# Mutating a nanobody against a Kosmotoga SprT-like protein

The target is an SprT-like domain-containing protein from Kosmotoga, possibly a single domain of it. The site is mostly helical, with hydrophobic side chains bordered by charged ones. All structures and binding outcomes here are computed, not measured.

Target sequence: MKIRVRELSLKSFGRFLDIPVILNKRLKRSLGRLVYRKRGGNFEPLRIELSPVILDNEELFNKTVLHELSHWFLMIEGKNFRHNSSDFKRLSKEFDFPVR

Starting nanobody (118 residues, numbered sequentially): EVQLVESGGGLVQPGGSLRLSCTASGMPFGGRIMGWYRQAPGNQRELAATIFLAIITNYADSVKGRFTISRDKNTVYLQMNSLKPEDTAVYYCHLEIWIGIGLTENYWGQGTQVTVSS

Structure prediction before any mutation:
Amino acid sequence: MKIRVRELSLKSFGRFLDIPVILNKRLKRSLGRLVYRKRGGNFEPLRIELSPVILDNEELFNKTVLHELSHWFLMIEGKNFRHNSSDFKRLSKEFDFPVR
Amino acid sequence: EVQLVESGGGLVQPGGSLRLSCTASGMPFGGRIMGWYRQAPGNQRELAATIFLAIITNYADSVKGRFTISRDKNTVYLQMNSLKPEDTAVYYCHLEIWIGIGLTENYWGQGTQVTVSS
């Protein structure tokens, strides 16, 4: 699982994912999330959490992971990483994952 | 097979504008950088502008503020404003595709002449 996520990060964004990736079977409202903190106007990514239900469906896995990696990439680039930002929508179009 | 189709070059007076476009097709899945390099007579080919994921742009210092790169899906555009005689060059569309870990492929267009008459 973690190896597949880091390979997608390198292939899609050219960046090594330097935060933990963990499974969280308690995720109920989403299939994945990026956990971060805000400090002094800056955003720091902490980890990516993924539902185990995505592990057996390659298409669902890729779309979920690319969605979370897109939040991470925009955050580390200092850009608006929210779903309504034009940059996030461009990544959704680029990698063919749902905005929400 | 990857194909690059360029358009938009030509002759323009100093202070004028041109818009270059380049459409890429046949690309595999993956991250990609598209951009424009230019080569004036007697010089080496140099970066003018690049765009990564339609989001991250990079410009040569000599064109900052005058050139704008943008991308819509597989087509990259270079809007060139306030053109100067020193912008005269052949402009090449460039595509870098990541095909594996540590593996890239690079593709070049045939080039389009931009001439700014002095």

At the start, binder CDR2 lies against a patch that includes target F13, F73 and L91. CDR1 reaches target K11, E94 and F95, and CDR3 covers target S12 to G14. Mutations always refer to the binder, and each round builds on the best design so far, the current lead.

## Round 1: G31->E + R32->T

Against the starting design, this pair is predicted to bind far more weakly. In CDR1, G31 forms a backbone-to-backbone hydrogen bond with target K11, and R32 a salt bridge with target E94. The variant has no reliable pose. Threonine cannot replace the salt bridge, but the two effects cannot be separated.

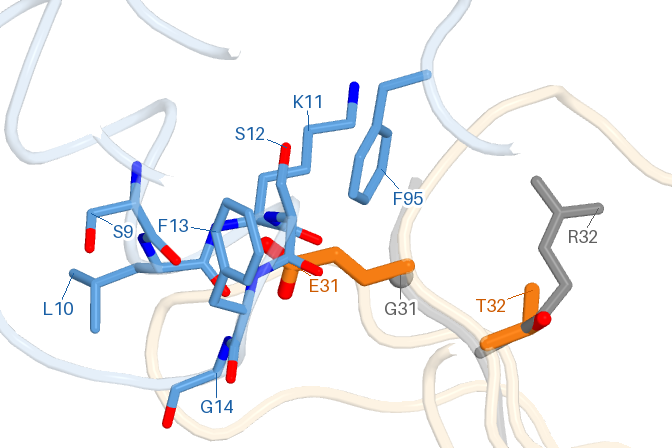
G31->E + R32->T overlaid on the earlier pose near target K11 and F95, with old side chains gray, new ones orange and target residues blue. Throughout, dashed lines are the polar contacts of just the one model drawn; the text counts only contacts that most of the models share.

## Round 2: F52->L

The F52->L variant performs better than the current lead in the prediction. In CDR2, F52 rests against target F13 and F73, whereas leucine only grazes R15 and F73. Binder I101 gains contact with target L10, so the smaller side chain may let the nanobody settle differently. The mutation is kept.

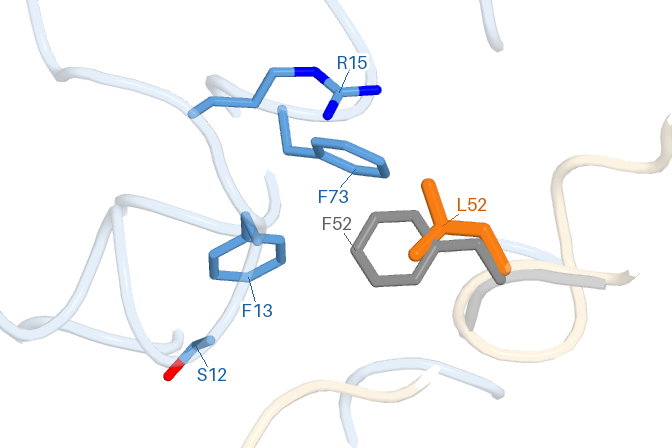
F52->L with target F13, R15 and F73.

## Round 3: A54->V

A54->V is predicted to make a far worse binder. This CDR2 alanine just brushes target R90, and with valine no dependable pose emerges. A branched side chain may crowd the site or strain the loop.

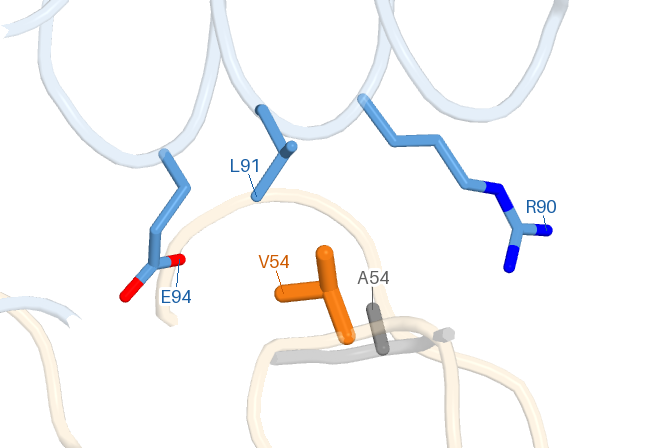
A54->V with target R90, L91 and E94.

## Round 4: G31->F

G31->F weakens the modelled interaction. The new ring lies on target S12, F13 and G14, but the backbone bond to K11 disappears. Binder W98 loses target S12 and F13, and binder L53 loses target E94. The ring appears to compete for surface that CDR3 already covers.

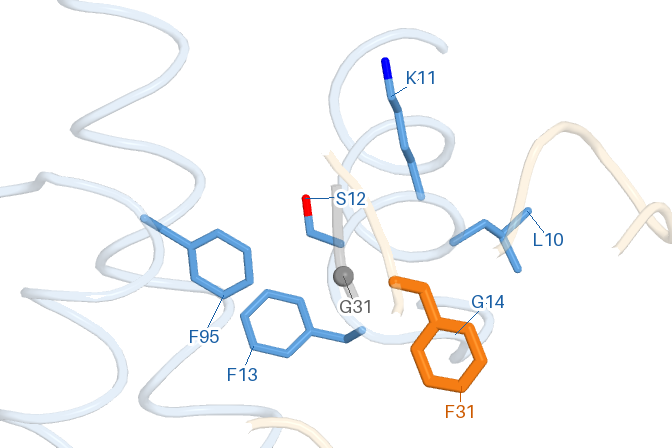
G31->F with target K11, S12, F13 and G14.

## Round 5: F29->H + W98->R

In this variant, predicted binding is far weaker than in the current lead. F29 in CDR1 touches target F95, and W98 in CDR3 spans target K11 to G14. With both aromatics replaced by more polar residues, the complex cannot be placed reliably, and neither mutation can be singled out.

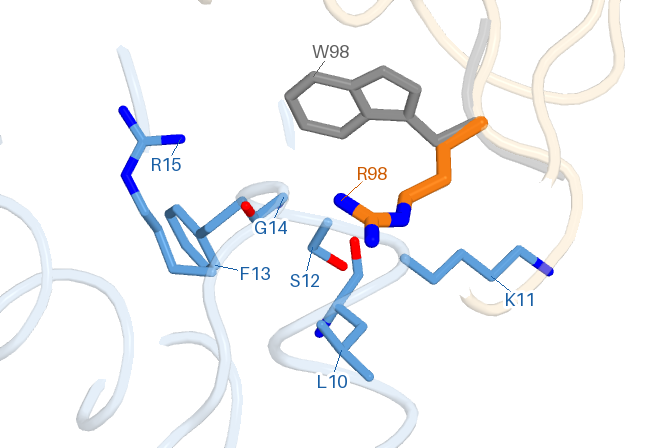
W98->R overlaid on the earlier pose near target K11 to G14.

## Round 6: I56->L + I101->G

With the current lead as the baseline, this pair raises predicted affinity. CDR2 position 56 shifts from target K79 to F73 and E77, giving leucine an aromatic partner. In CDR3, position 101 trades packing on target E7 and L10 for a backbone hydrogen bond to E7, perhaps helped by glycine's flexibility. Binder F29 also gains target K11. Both mutations are carried forward, with their separate contributions unknown.

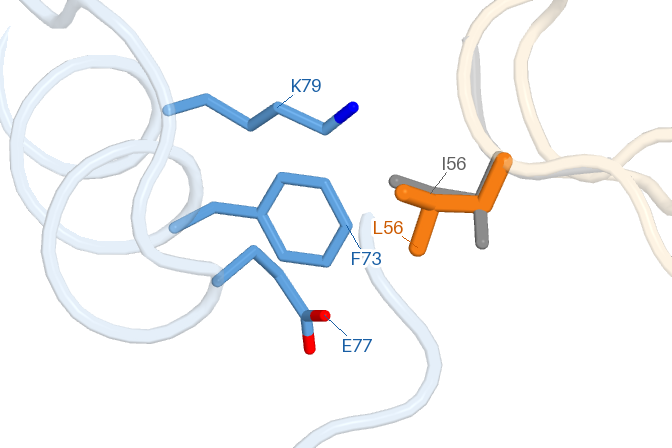
I56->L with target F73, E77 and K79.

## Round 7: G31->E + I99->K

Relative to the current lead, the computed binding of this pair is far weaker. G31 holds the backbone bond to target K11, which I99 in CDR3 only skims. No reliable pose remains. Glutamate may crowd the backbone contact, or the new lysine may repel K11.

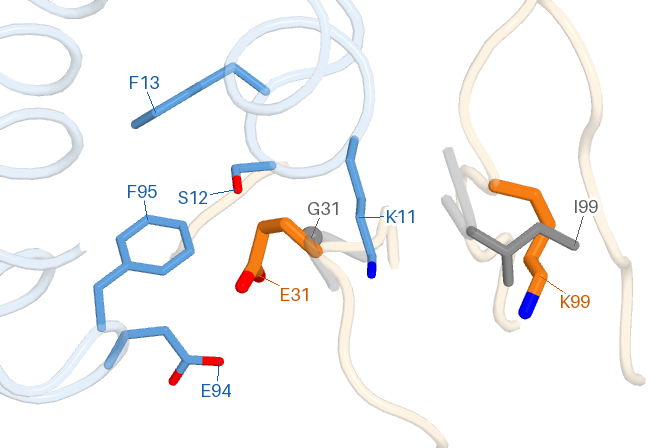
G31->E + I99->K with target K11, F13 and E94.

## Round 8: G30->H + L56->M

This variant is predicted to perform far worse than the current lead. CDR1 position 30 goes from light contact with target K11, E94 and F95 to K11 alone, while M56 keeps target F73 and E77 and adds K79. Binder I55 gains target F73 and R90, and framework D72 forms a salt bridge with target K93. However, binder F29 loses target K11 and binder L53 loses target E94. Added contacts evidently do not ensure a better fit.

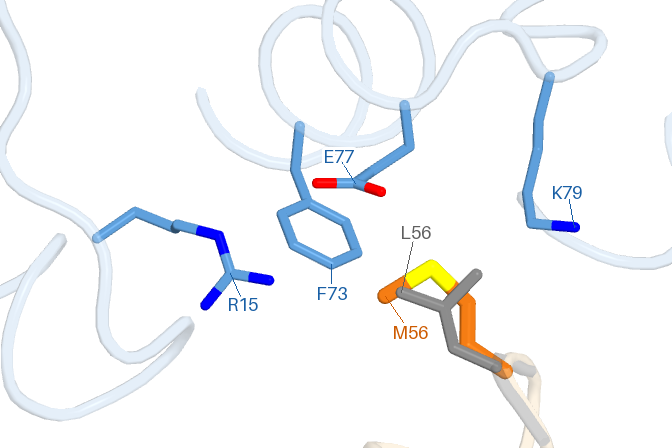
L56->M with target F73, E77 and K79.

## Round 9: W98->F

The W98->F variant is a better predicted binder than the current lead. Phenylalanine retains target K11, F13 and G14 while releasing S12, and binder L52 now sits firmly against target F73. The smaller ring may preserve the hydrophobic cover while letting CDR2 seat more closely. The mutation is kept.

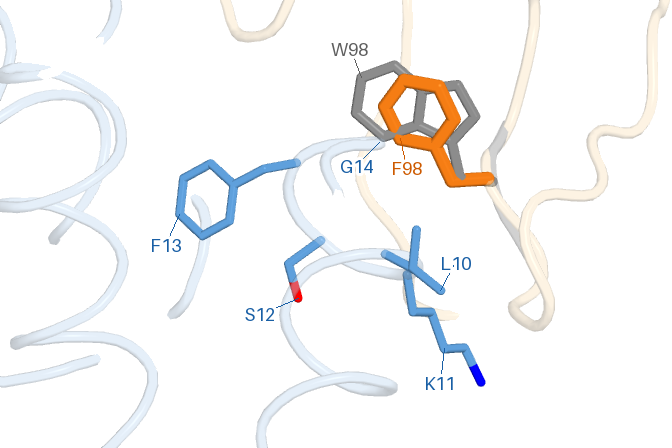
W98->F with target K11, S12, F13 and G14.

## Round 10: I55->H

I55->H greatly weakens the predicted interaction. In CDR2, I55 nestles against target L74, D87 and L91, and histidine leaves no dependable pose. A polar ring probably suits the two leucines poorly.

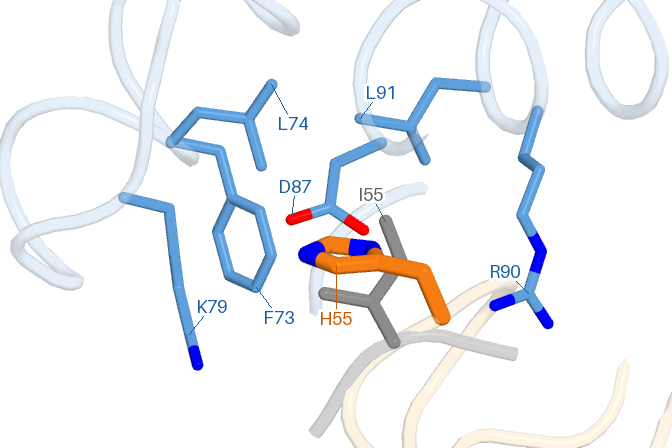
I55->H with target L74, D87 and L91.

## Round 11: G100->N

With G100->N, modelled binding is far weaker than in the current lead. This CDR3 glycine only grazes target E7 and K11, yet the variant cannot be placed reliably. The contacts do not explain this, though the loop may need a conformation that favors glycine.

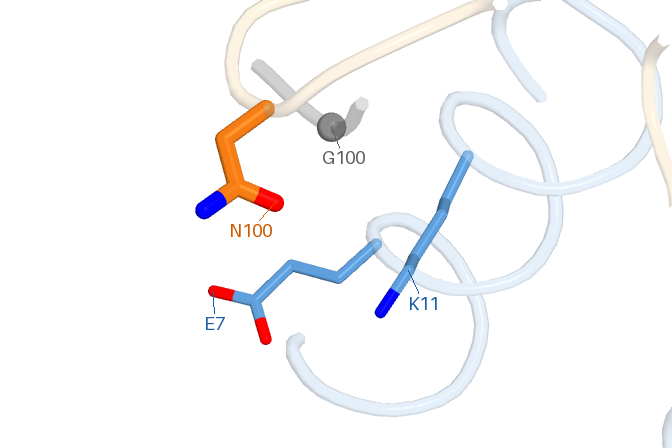
G100->N with target E7 and K11.

## Round 12: F98->Q

F98->Q sharply lowers predicted affinity. The ring that covers target K11, F13 and G14 becomes a flexible polar amide, and no reliable pose is found. This suggests that the surface needs a broad hydrophobic face.

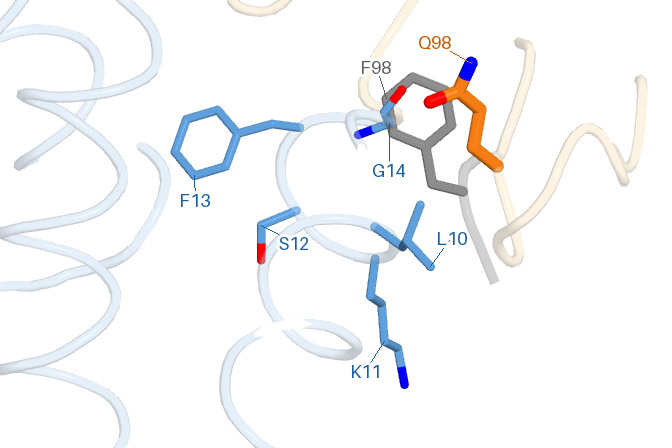
F98->Q overlaid on the earlier pose near target K11, F13 and G14.

## Round 13: G30->D

Compared with the current lead, G30->D is far weaker in the prediction. Glycine lightly touches target K11, but aspartate makes no stable contact despite the opposite charge. Binder F29 loses target F95, G31 its bond to target K11, and L53 its contact with target E94. A side chain here seems to displace CDR1.

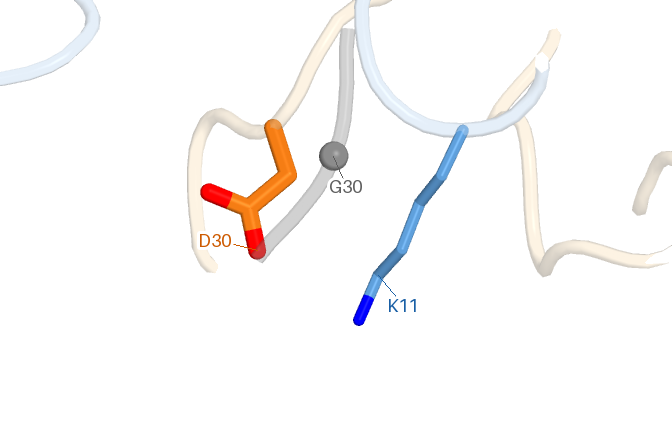
G30->D with target K11.

## Round 14: A54->Q + F98->H

This variant is expected to perform far worse than the current lead. It enlarges the alanine beside target R90 and puts a polar ring where F98 covers target K11, F13 and G14. No dependable pose results. Either change could be responsible, given the earlier single mutations at both positions.

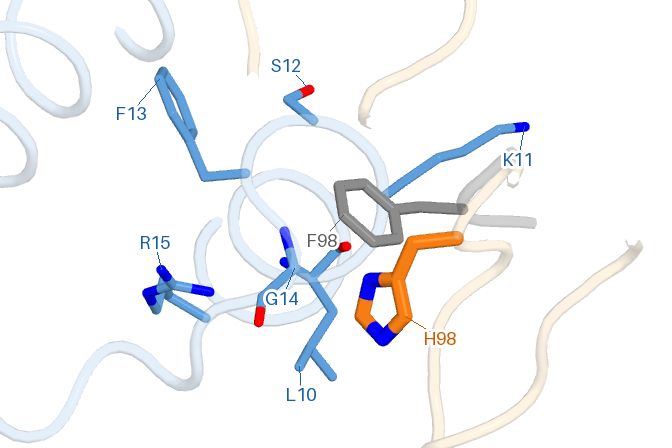
F98->H overlaid on the earlier pose near target K11, F13 and G14.

## Round 15: F29->G

The F29->G variant is predicted to bind about as well as the current lead. Packing against target K11 and F95 shrinks to a glancing contact with K11, so the ring apparently contributes less than its contacts suggest. The lead keeps F29.

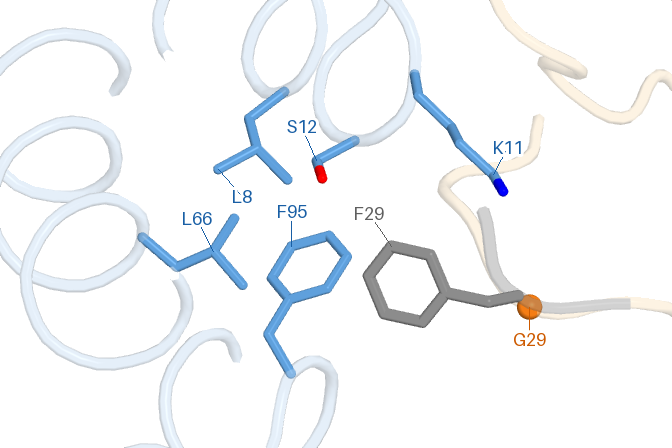
F29->G with target K11, L66 and F95.

## Round 16: G31->S + I55->K

This pair greatly weakens the computed interaction. It alters the glycine bonded to target K11 and places a charge where I55 meets target L74, D87 and L91. The variant has no reliable pose, so any attraction between lysine and D87 appears insufficient. Neither mutation is tested alone.

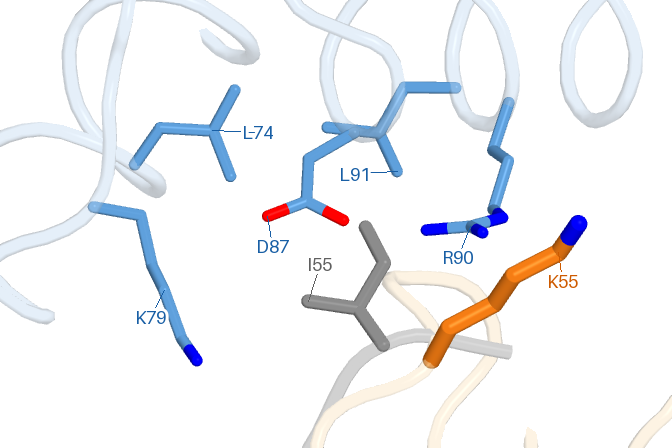
I55->K overlaid on the earlier pose near target L74, D87 and L91.

## Round 17: F29->I + F98->Y

In this variant, predicted binding is far weaker than in the current lead. I29 leaves target K11 and F95 and only brushes E94. Y98 hydrogen-bonds to target E7 and lies on L10 and K11, abandoning F13 and G14. Binder I55 gains target K79, but G31 loses its bond to target K11, and both R32 and L53 lose target E94. The hydroxyl may draw the ring out of place, although I29 could also drive the shift.

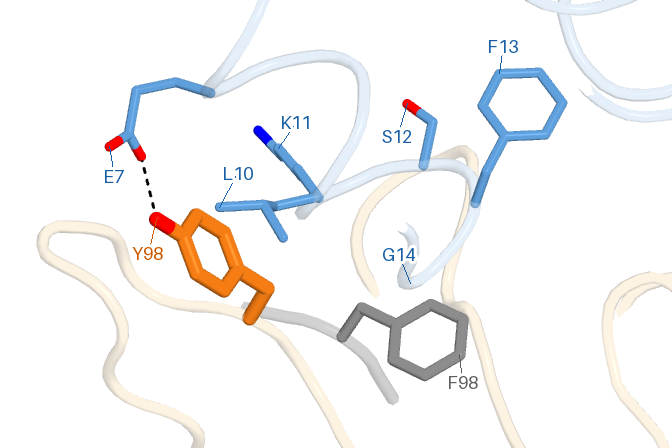
F98->Y with target E7, L10, K11 and F13.

## Round 18: I55->S

I55->S drastically lowers modelled affinity. Serine is probably too short and polar to replace isoleucine against target L74, D87 and L91, and no dependable pose remains. Alongside histidine, this points to a need for nonpolar bulk.

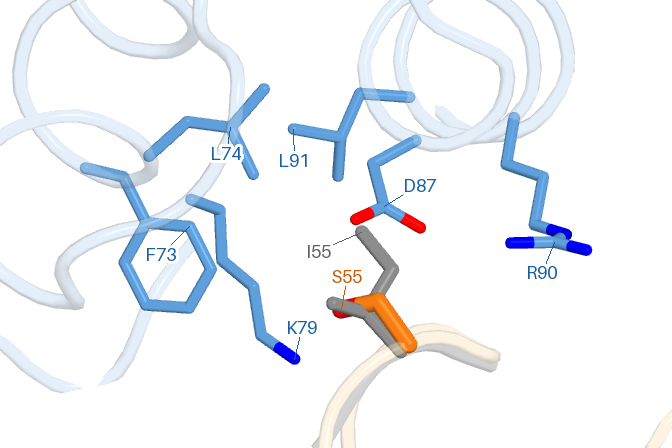
I55->S overlaid on the earlier pose near target L74, D87 and L91.

## Round 19: G30->S

Against the current lead, G30->S is predicted to be far weaker. Glycine makes only slight contact with target K11, yet even serine leaves the complex without a reliable pose. The constraint probably lies in loop shape or available space.

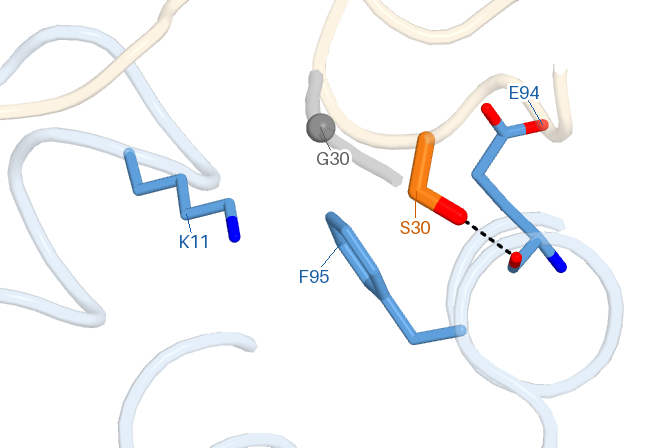
G30->S with target K11, E94 and F95.

## The final design

The best design comes from round 9 and carries F52->L + I56->L + W98->F + I101->G. It is predicted to bind far better than the start, with a confidently modelled interface.

Final sequence: EVQLVESGGGLVQPGGSLRLSCTASGMPFGGRIMGWYRQAPGNQRELAATILLAILTNYADSVKGRFTISRDKNTVYLQMNSLKPEDTAVYYCHLEIFIGGGLTENYWGQGTQVTVSS

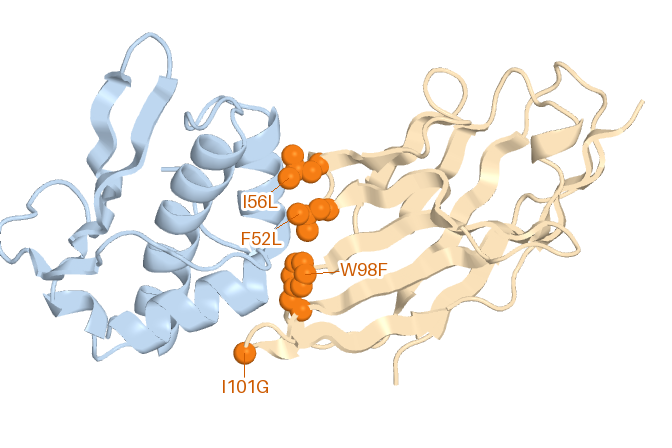
The final complex, with the target pale blue, the binder pale orange and side chains that differ from the start as orange spheres.

## What the target wants from a binder

The predictions favor aliphatic side chains in CDR2. Binder L52 and L56 meet target F73, I55 covers target L74 and L91, and L53, never mutated, spans target F13, F73, L91, E94 and F95. In CDR3, they favor phenylalanine at position 98 over target K11, F13 and G14. At both 52 and 98, a somewhat smaller hydrophobic residue improves on the original.

Polar contacts complete the modelled interface. The backbones of binder G31 and G101 bond to target K11 and E7 respectively, and binder R32 and framework R71 form salt bridges with target E94. Binder F29 can give way to glycine at little predicted cost.

The predictions argue against polar residues at binder positions 55 and 98, enlarging A54, and replacing G30, G31 or G100. Even where these small residues hardly touch the target, the models favor keeping them small.